Mutations in a nanobody designed against cytidine deaminase

Target, a cytidine deaminase from Eubacteriales (possibly one domain of it): MNNIDYKELIKKAIEARALAYVPYSNFRVGAAILTEDNSIYNGCNIENASYGATNCAERTAIFKAVSEGKTKIKAIAVIGRKDEFTYPCGICRQVIAEFADKDTIVILAKNIDEYEVKTLEEILPGAFTQKDLNI

Starting nanobody (VHH): EVQLVESGGGVVQPGGSLRLSCVASRISPDDFALAWYRQTPGNQRDWLATIVSGVPPQYADSVKGRFTVSRDNAKNTVYLQMNSLRPEDTALYYCRDEYYDYWGQGTLVTVSS

Co-folded model of the target and the binder:
Amino acid sequence: MNNIDYKELIKKAIEARALAYVPYSNFRVGAAILTEDNSIYNGCNIENASYGATNCAERTAIFKAVSEGKTKIKAIAVIGRKDEFTYPCGICRQVIAEFADKDTIVILAKNIDEYEVKTLEEILPGAFTQKDLNI
Amino acid sequence: EVQLVESGGGVVQPGGSLRLSCVASRISPDDFALAWYRQTPGNQRDWLATIVSGVPPQYADSVKGRFTVSRDNAKNTVYLQMNSLRPEDTALYYCRDEYYDYWGQGTLVTVSS
């Protein structure tokens, strides 16, 4: 039985937020994922002058894990501004769905003590996935 | 509850130096995330520097090369060394706990001739 330590994952997301590259928006976001084997990968948002090339914190964390052969996510924590819950954008939700199940835990945090726990299904119901491609 | 107490503010001439301190109670010496901000009247708080355990210190471009953040693990204290101070550095300086969103009450720095 694997218990997910939500606060530890939020702490890792906060640590990643500290390294955010945000010269254009000054809006720092951190994310941390827990893979199936209980490894933690974190990432921050990385902006680009060409906004289409900007990479969100969630994708940074996921792509680090995938680049090491870890393709299954059990949980993801996201933290942005202290006064607001930061939801993954539509593109990031779809990237999460590629490597996660409908029951994957999504933690939306204001700080280490204030967070909400949702499932991927709750934030991206009916996501387009491999099943929809009949592969 | 985490408490943060800033000190070391004062009046200094342009080109001078000050070192600010942030004493953080109930924070583990090996597990911390602290940042420095400053605020001028009528403006939002501006991020200056972040020091997180296990992560390289980060600085805003406006202070890079002039300000240095460091930590004394034995005293559970984070410092902001401010060199080559300019009149535009005049502000109320805050430290913040990035894990729990606690702010200190601030320490005033005035740079004037």

The site included a helical stretch of the target carrying Lys11, Ile14, Glu15, Arg17, Ala18 and Leu19. It also took in loop residues such as Arg28 and Lys82, and the segment from Lys110 to Asp113, where a strand runs into a loop. The starting nanobody met this surface with all three CDRs and part of its framework. Residues are numbered sequentially along each chain, not by an antibody scheme.

All structures and binding effects described here were predicted, and none was measured. Each mutant was made from the best design so far, called the parent, and compared with it.

Mutant 1 changed tyrosine 99 to phenylalanine in CDR3. The tyrosine lay against the target's Lys11, Ile14 and Glu15, hydrogen-bonded to Glu15, and made a backbone-to-backbone hydrogen bond with Ile112. With phenylalanine in place, the binder was predicted to match the parent and was not kept. The ring retained the packing and the backbone bond, and also touched Ile112. The hydrogen bond to Glu15 disappeared, as did a salt bridge from the binder's Glu98 to the target's Arg28. The ring apparently mattered more than its hydroxyl.

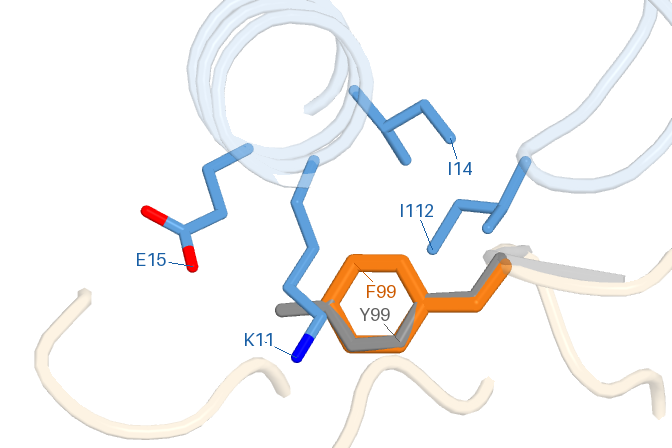
Tyrosine 99 to phenylalanine beside Lys11, Ile14, Glu15 and Ile112, with the old side chain gray, the new one orange and target residues blue. Here and below, any dashes link polar atoms that lie close in one sampled model; the text follows the consensus of the predictions, so the two can differ.

Mutant 2 changed aspartate 31 to lysine in CDR1. The aspartate formed a salt bridge with the target's Lys11, though it also sat near the like-charged Glu15. Under this mutation, the interface was predicted to become far weaker, and the parent stayed. The mutant could not be placed reliably on the target. Reversing the charge probably turned the attraction to Lys11 into a repulsion that Glu15 could not offset.

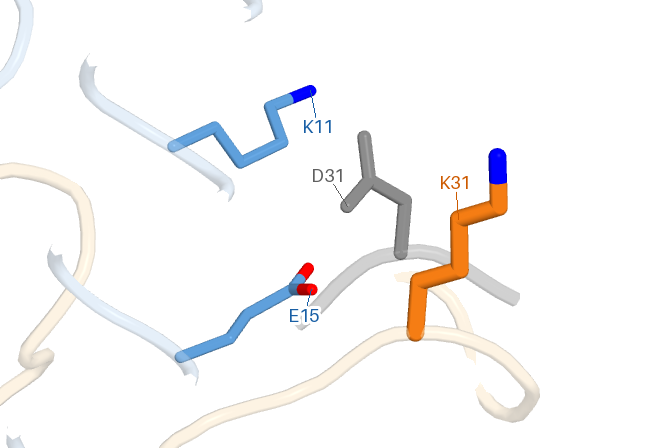
Aspartate 31 to lysine, with the target's Lys11 and Glu15.

Mutant 3 changed valine 52 to leucine in CDR2. The valine only grazed the target's Glu15 and Ala18. As for binding, the mutant was modelled as holding the target about as tightly as the parent, and it was set aside. The longer leucine did pack against Glu15, but that contact evidently added little in this design.

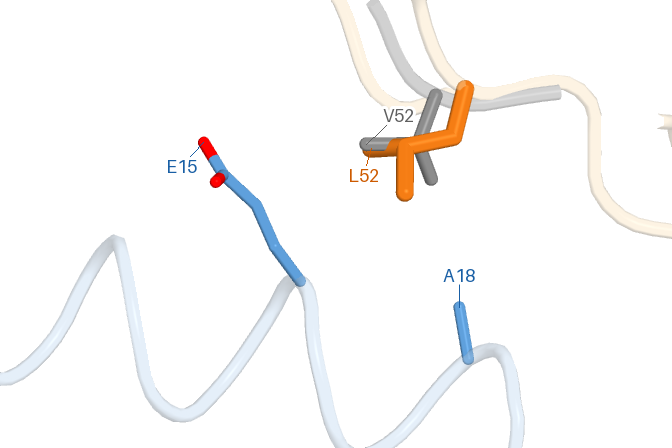
Valine 52 to leucine, with the target's Glu15 and Ala18.

Mutant 4 changed glutamine 58 to glutamate in CDR2. The glutamine rested on the target's Leu19. The mutant behaved in the prediction as a severely compromised binder and was dropped. No dependable bound arrangement emerged. Because the two side chains are nearly the same shape, the likely cause was the new charge, which is costly to strip of water beside a hydrophobic residue.

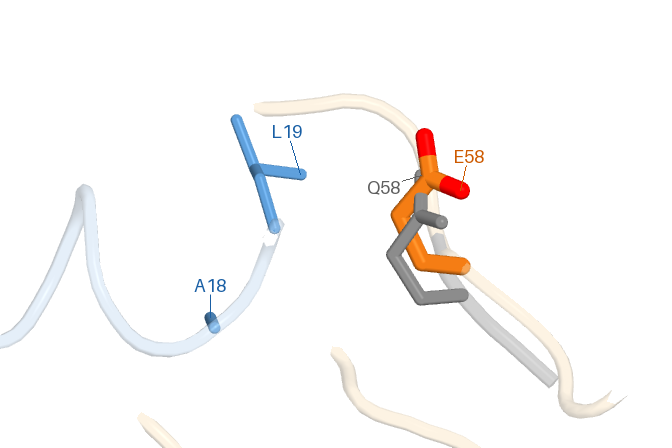
Glutamine 58 to glutamate, with the target's Ala18 and Leu19.

Mutant 5 changed proline 56 to isoleucine in CDR2. The proline made only glancing contact with the target's Leu19. The change seemed to do almost nothing to predicted binding, so proline stayed. Isoleucine was just as marginal a neighbor of Leu19, suggesting that this position lay too far out for a hydrophobic side chain to contribute.

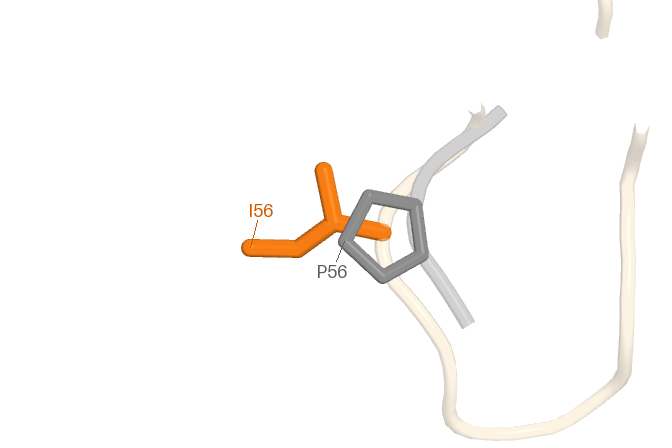
Proline 56 to isoleucine, with no target residue close enough to be drawn.

Mutant 6 changed tyrosine 99 to threonine, replacing the CDR3 ring that lay across the target's Lys11, Ile14 and Glu15. This mutant was expected to show much weaker binding than the parent and was discarded. Its position on the target was too uncertain for contacts to be read. Threonine has a hydroxyl but is short, and presumably could not cover the surface that tyrosine and phenylalanine both covered.

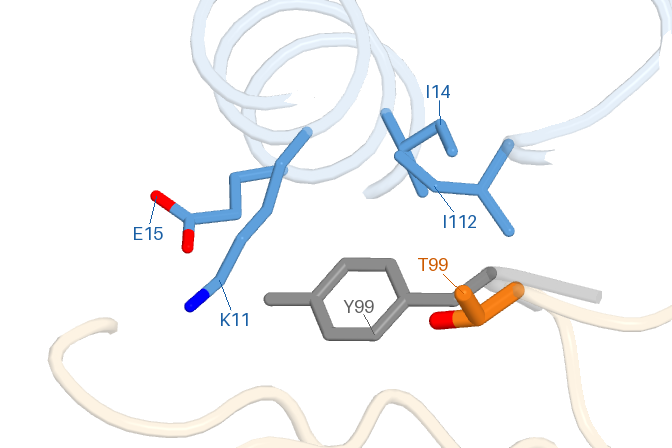
Tyrosine 99 to threonine, with the target's Lys11, Ile14, Glu15 and Ile112.

Mutant 7 changed valine 55 to phenylalanine in CDR2. The valine packed against the target's Leu19. With phenylalanine there, the binder was predicted to perform about as well as the parent, which was retained. The ring reached Glu15 as well as Leu19. There was thus room for an aromatic side chain, although added bulk alone brought no clear benefit.

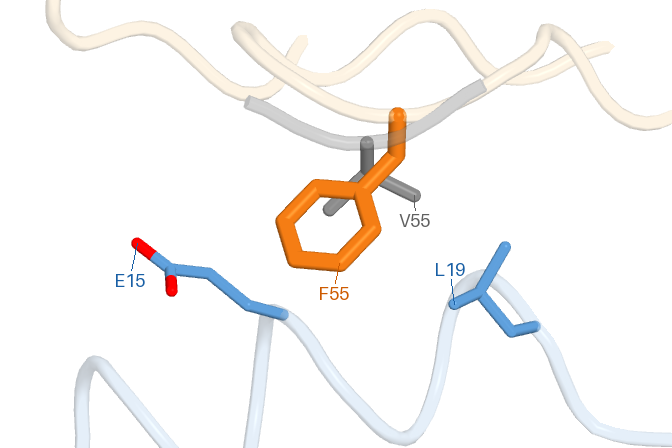
Valine 55 to phenylalanine, with the target's Glu15 and Leu19.

Mutant 8 changed valine 55 to tyrosine, again replacing the CDR2 contact with the target's Leu19. Under this mutation, the computed interface became stronger, and the mutant became the new parent. Tyrosine packed against Glu15 and Leu19, just as phenylalanine had, so the contacts did not explain the difference. Its hydroxyl may have suited this partly polar surface better, but no hydrogen bond was seen.

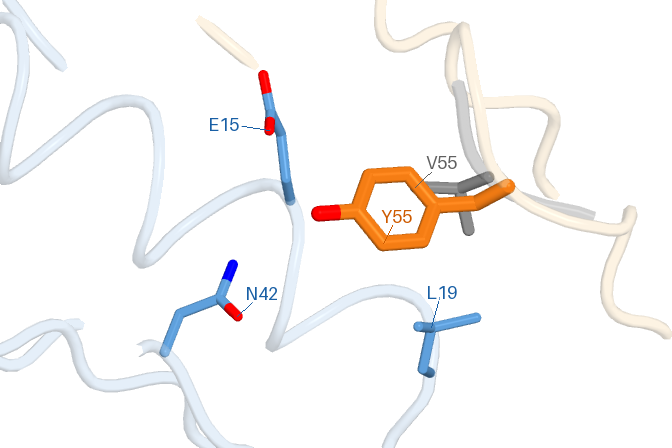
Valine 55 to tyrosine, with the target's Glu15, Leu19 and Asn42.

Mutant 9 changed tyrosine 99 to glutamine. In the parent carrying Tyr55, this CDR3 residue touched the target's Lys11, Ile14, Glu15 and Ile112, and still hydrogen-bonded to Glu15 and the Ile112 backbone. The mutant was predicted to bind the target far more loosely and was not kept. The modelling did not settle on a trustworthy complex. Glutamine could in principle have bonded to Glu15, but a flexible polar chain was probably a poor substitute for a flat ring against the two isoleucines.

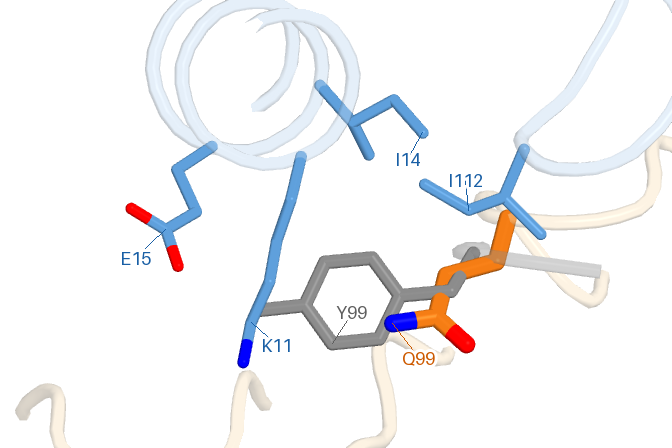
Tyrosine 99 to glutamine, with the target's Lys11, Ile14, Glu15 and Ile112.

Mutant 10 changed aspartate 31 to tyrosine, replacing the CDR1 carboxylate that paired with the target's Lys11 and lay near Glu15. The mutant behaved as a poorer binder in the model, and aspartate stayed. Tyrosine packed against Lys11 but could not form the salt bridge. Elsewhere, the binder's Tyr99 lost its packing on the target's Ile112, and its Arg96 came near the like-charged Arg28. Together with the larger predicted loss for lysine, this suggested that a negative charge suited position 31 best.

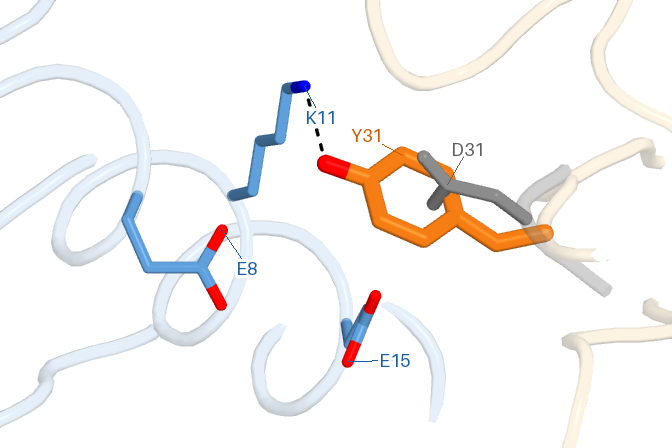
Aspartate 31 to tyrosine, with the target's Glu8, Lys11 and Glu15.

Mutant 11 changed tyrosine 100 to methionine in CDR3. The tyrosine lay against the target's Ile112 and Asp113. The change appeared to hurt predicted binding and was not carried forward. Methionine touched the same residues, so contacts alone did not account for the loss. A rigid, broad ring may have fitted this loop better than a thin, flexible chain.

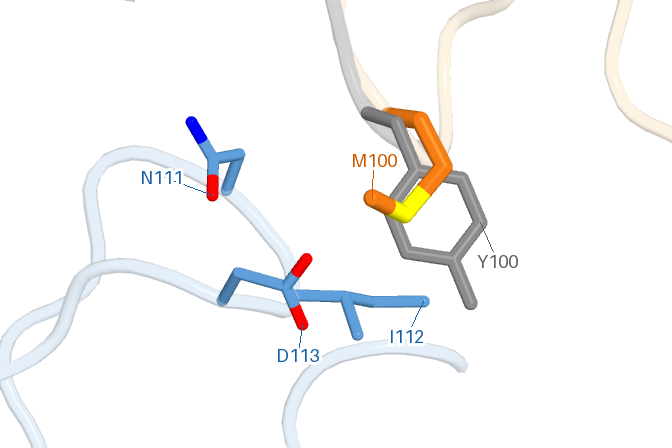
Tyrosine 100 to methionine, with the target's Asn111, Ile112 and Asp113.

Mutant 12 changed aspartate 101 to asparagine in CDR3. In the parent, the aspartate packed against the target's Asn111 and hydrogen-bonded to it. The mutant was expected to show binding on par with the parent and was set aside. Asparagine instead bonded to the backbone of the target's Lys82 and Lys110 and packed against Lys82. The binder's Glu98 gained a backbone hydrogen bond with the target's Arg17, while its Arg96 approached the like-charged Arg28. These exchanges seemed to cancel, implying that the charge at 101 was dispensable.

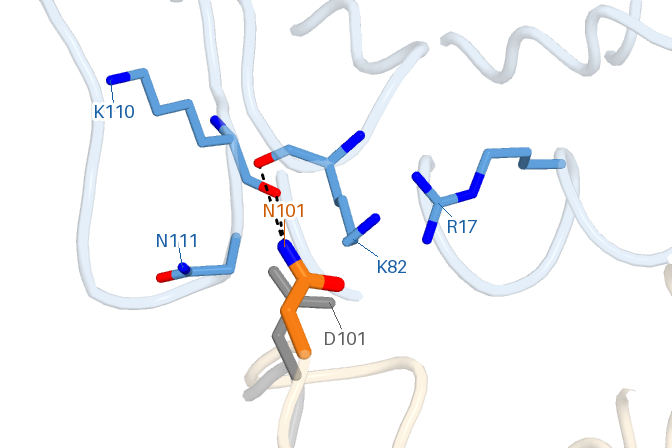
Aspartate 101 to asparagine, with the target's Arg17, Lys82, Lys110 and Asn111.

Mutant 13 changed aspartate 101 to glycine, removing the side chain that bonded to the target's Asn111. With glycine in place, the binder was predicted to outperform the parent and replaced it. Glycine itself hardly reached the target's Asp83 and Asn111, and the new contacts arose elsewhere. In the binder's framework, Tyr37 packed against the target's Lys82 and Arg45 made a backbone hydrogen bond with it. In CDR2, Thr50 bonded to the target's Arg28, while Val52 lost the packing on Glu15 that it had in this parent. Since asparagine had removed the charge without benefit, glycine's small size or backbone freedom probably let the binder settle against the Lys82 loop.

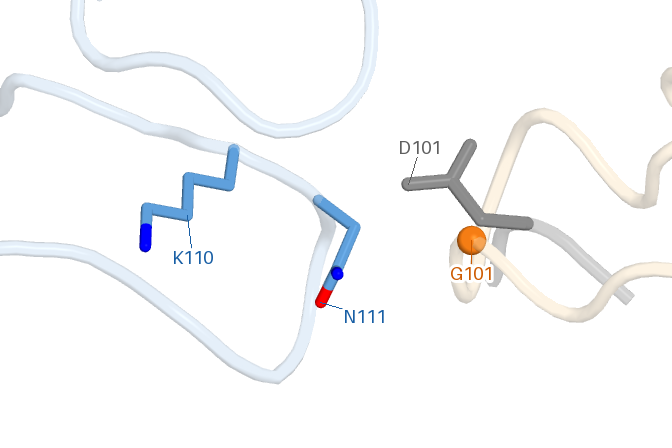
Aspartate 101 to glycine, with the target's Lys110 and Asn111.

Mutant 14 changed tyrosine 99 to isoleucine in the parent carrying Tyr55 and Gly101. The tyrosine still spanned the target's Lys11, Ile14, Glu15 and Ile112. Under this mutation, the modelled interface became weaker, and tyrosine stayed. Isoleucine kept the packing and backbone bond with Ile112 but lost the contacts with the helix. The binder's Val52 picked up packing on the target's Ala18, which did not compensate. Hydrophobicity alone seemed insufficient without the reach of a ring.

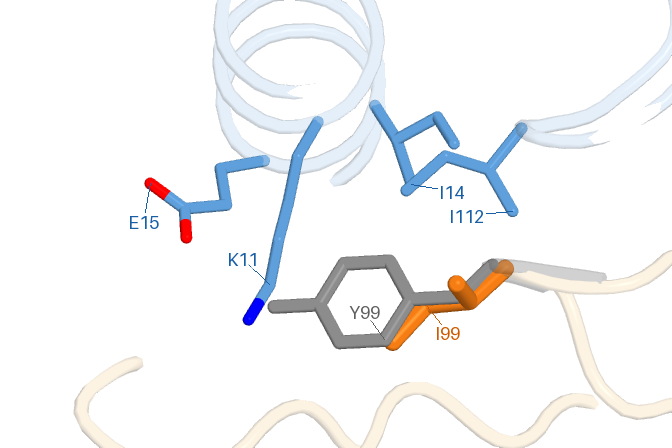
Tyrosine 99 to isoleucine, with the target's Lys11, Ile14, Glu15 and Ile112.

Mutant 15 changed valine 52 to leucine, this time alongside Tyr55 and Gly101. The CDR2 valine only brushed the target's Glu15 and Ala18. The mutant was predicted to bind the target more tightly than the parent and was kept. Leucine packed against Glu15, while the binder's Tyr55 gave up that contact, and framework Gln44 gained a hydrogen bond to the target's Lys82. The same mutation had made no clear difference in mutant 3. Its value therefore seemed to depend on the intervening mutations, perhaps because leucine restored the contact that position 52 lost when glycine was introduced.

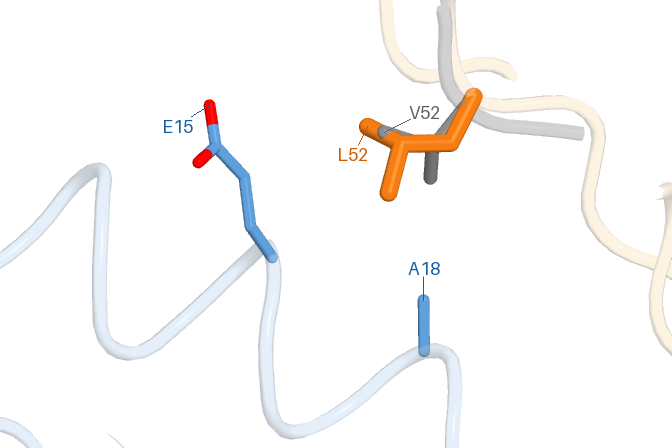
Valine 52 to leucine in the parent carrying Tyr55 and Gly101, with the target's Glu15 and Ala18.

The best design overall was mutant 15, which combined valine 55 to tyrosine, aspartate 101 to glycine and valine 52 to leucine. It was predicted to bind far better than the starting nanobody, and its interface was modelled with confidence.

Final nanobody: EVQLVESGGGVVQPGGSLRLSCVASRISPDDFALAWYRQTPGNQRDWLATILSGYPPQYADSVKGRFTVSRDNAKNTVYLQMNSLRPEDTALYYCRDEYYGYWGQGTLVTVSS

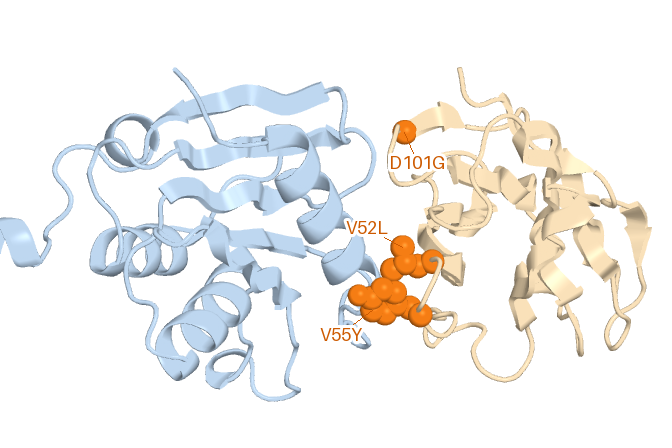
The whole final complex, with the target pale blue, the binder pale orange and the side chains that differ from the start as orange spheres.

The predictions favored a binder with an aromatic ring at 99, lying across the target's Lys11, Ile14 and Glu15, with its backbone bonded to Ile112. Tyrosine and phenylalanine both served. They also favored aspartate at 31 opposite Lys11, and tyrosine at 100 against Ile112 and Asp113. In CDR2, the preferred residues were tyrosine at 55 and neutral glutamine at 58 on Leu19, with leucine at 52 on Glu15 once Tyr55 and Gly101 were present.

Glycine was favored at 101, and in the final model the binder's Tyr37, Gln44, Arg45, Arg96 and Trp103 met the target's Lys82 and Asp83 loop. The binder's Glu98 paired with Arg17 and Arg28, and its Tyr37, Trp47 and Thr50 also contacted Arg28, though none of these supporting positions was mutated. The predictions argued against a non-aromatic residue at 99, methionine at 100, loss or reversal of the negative charge at 31, and a carboxylate at 58 beside Leu19.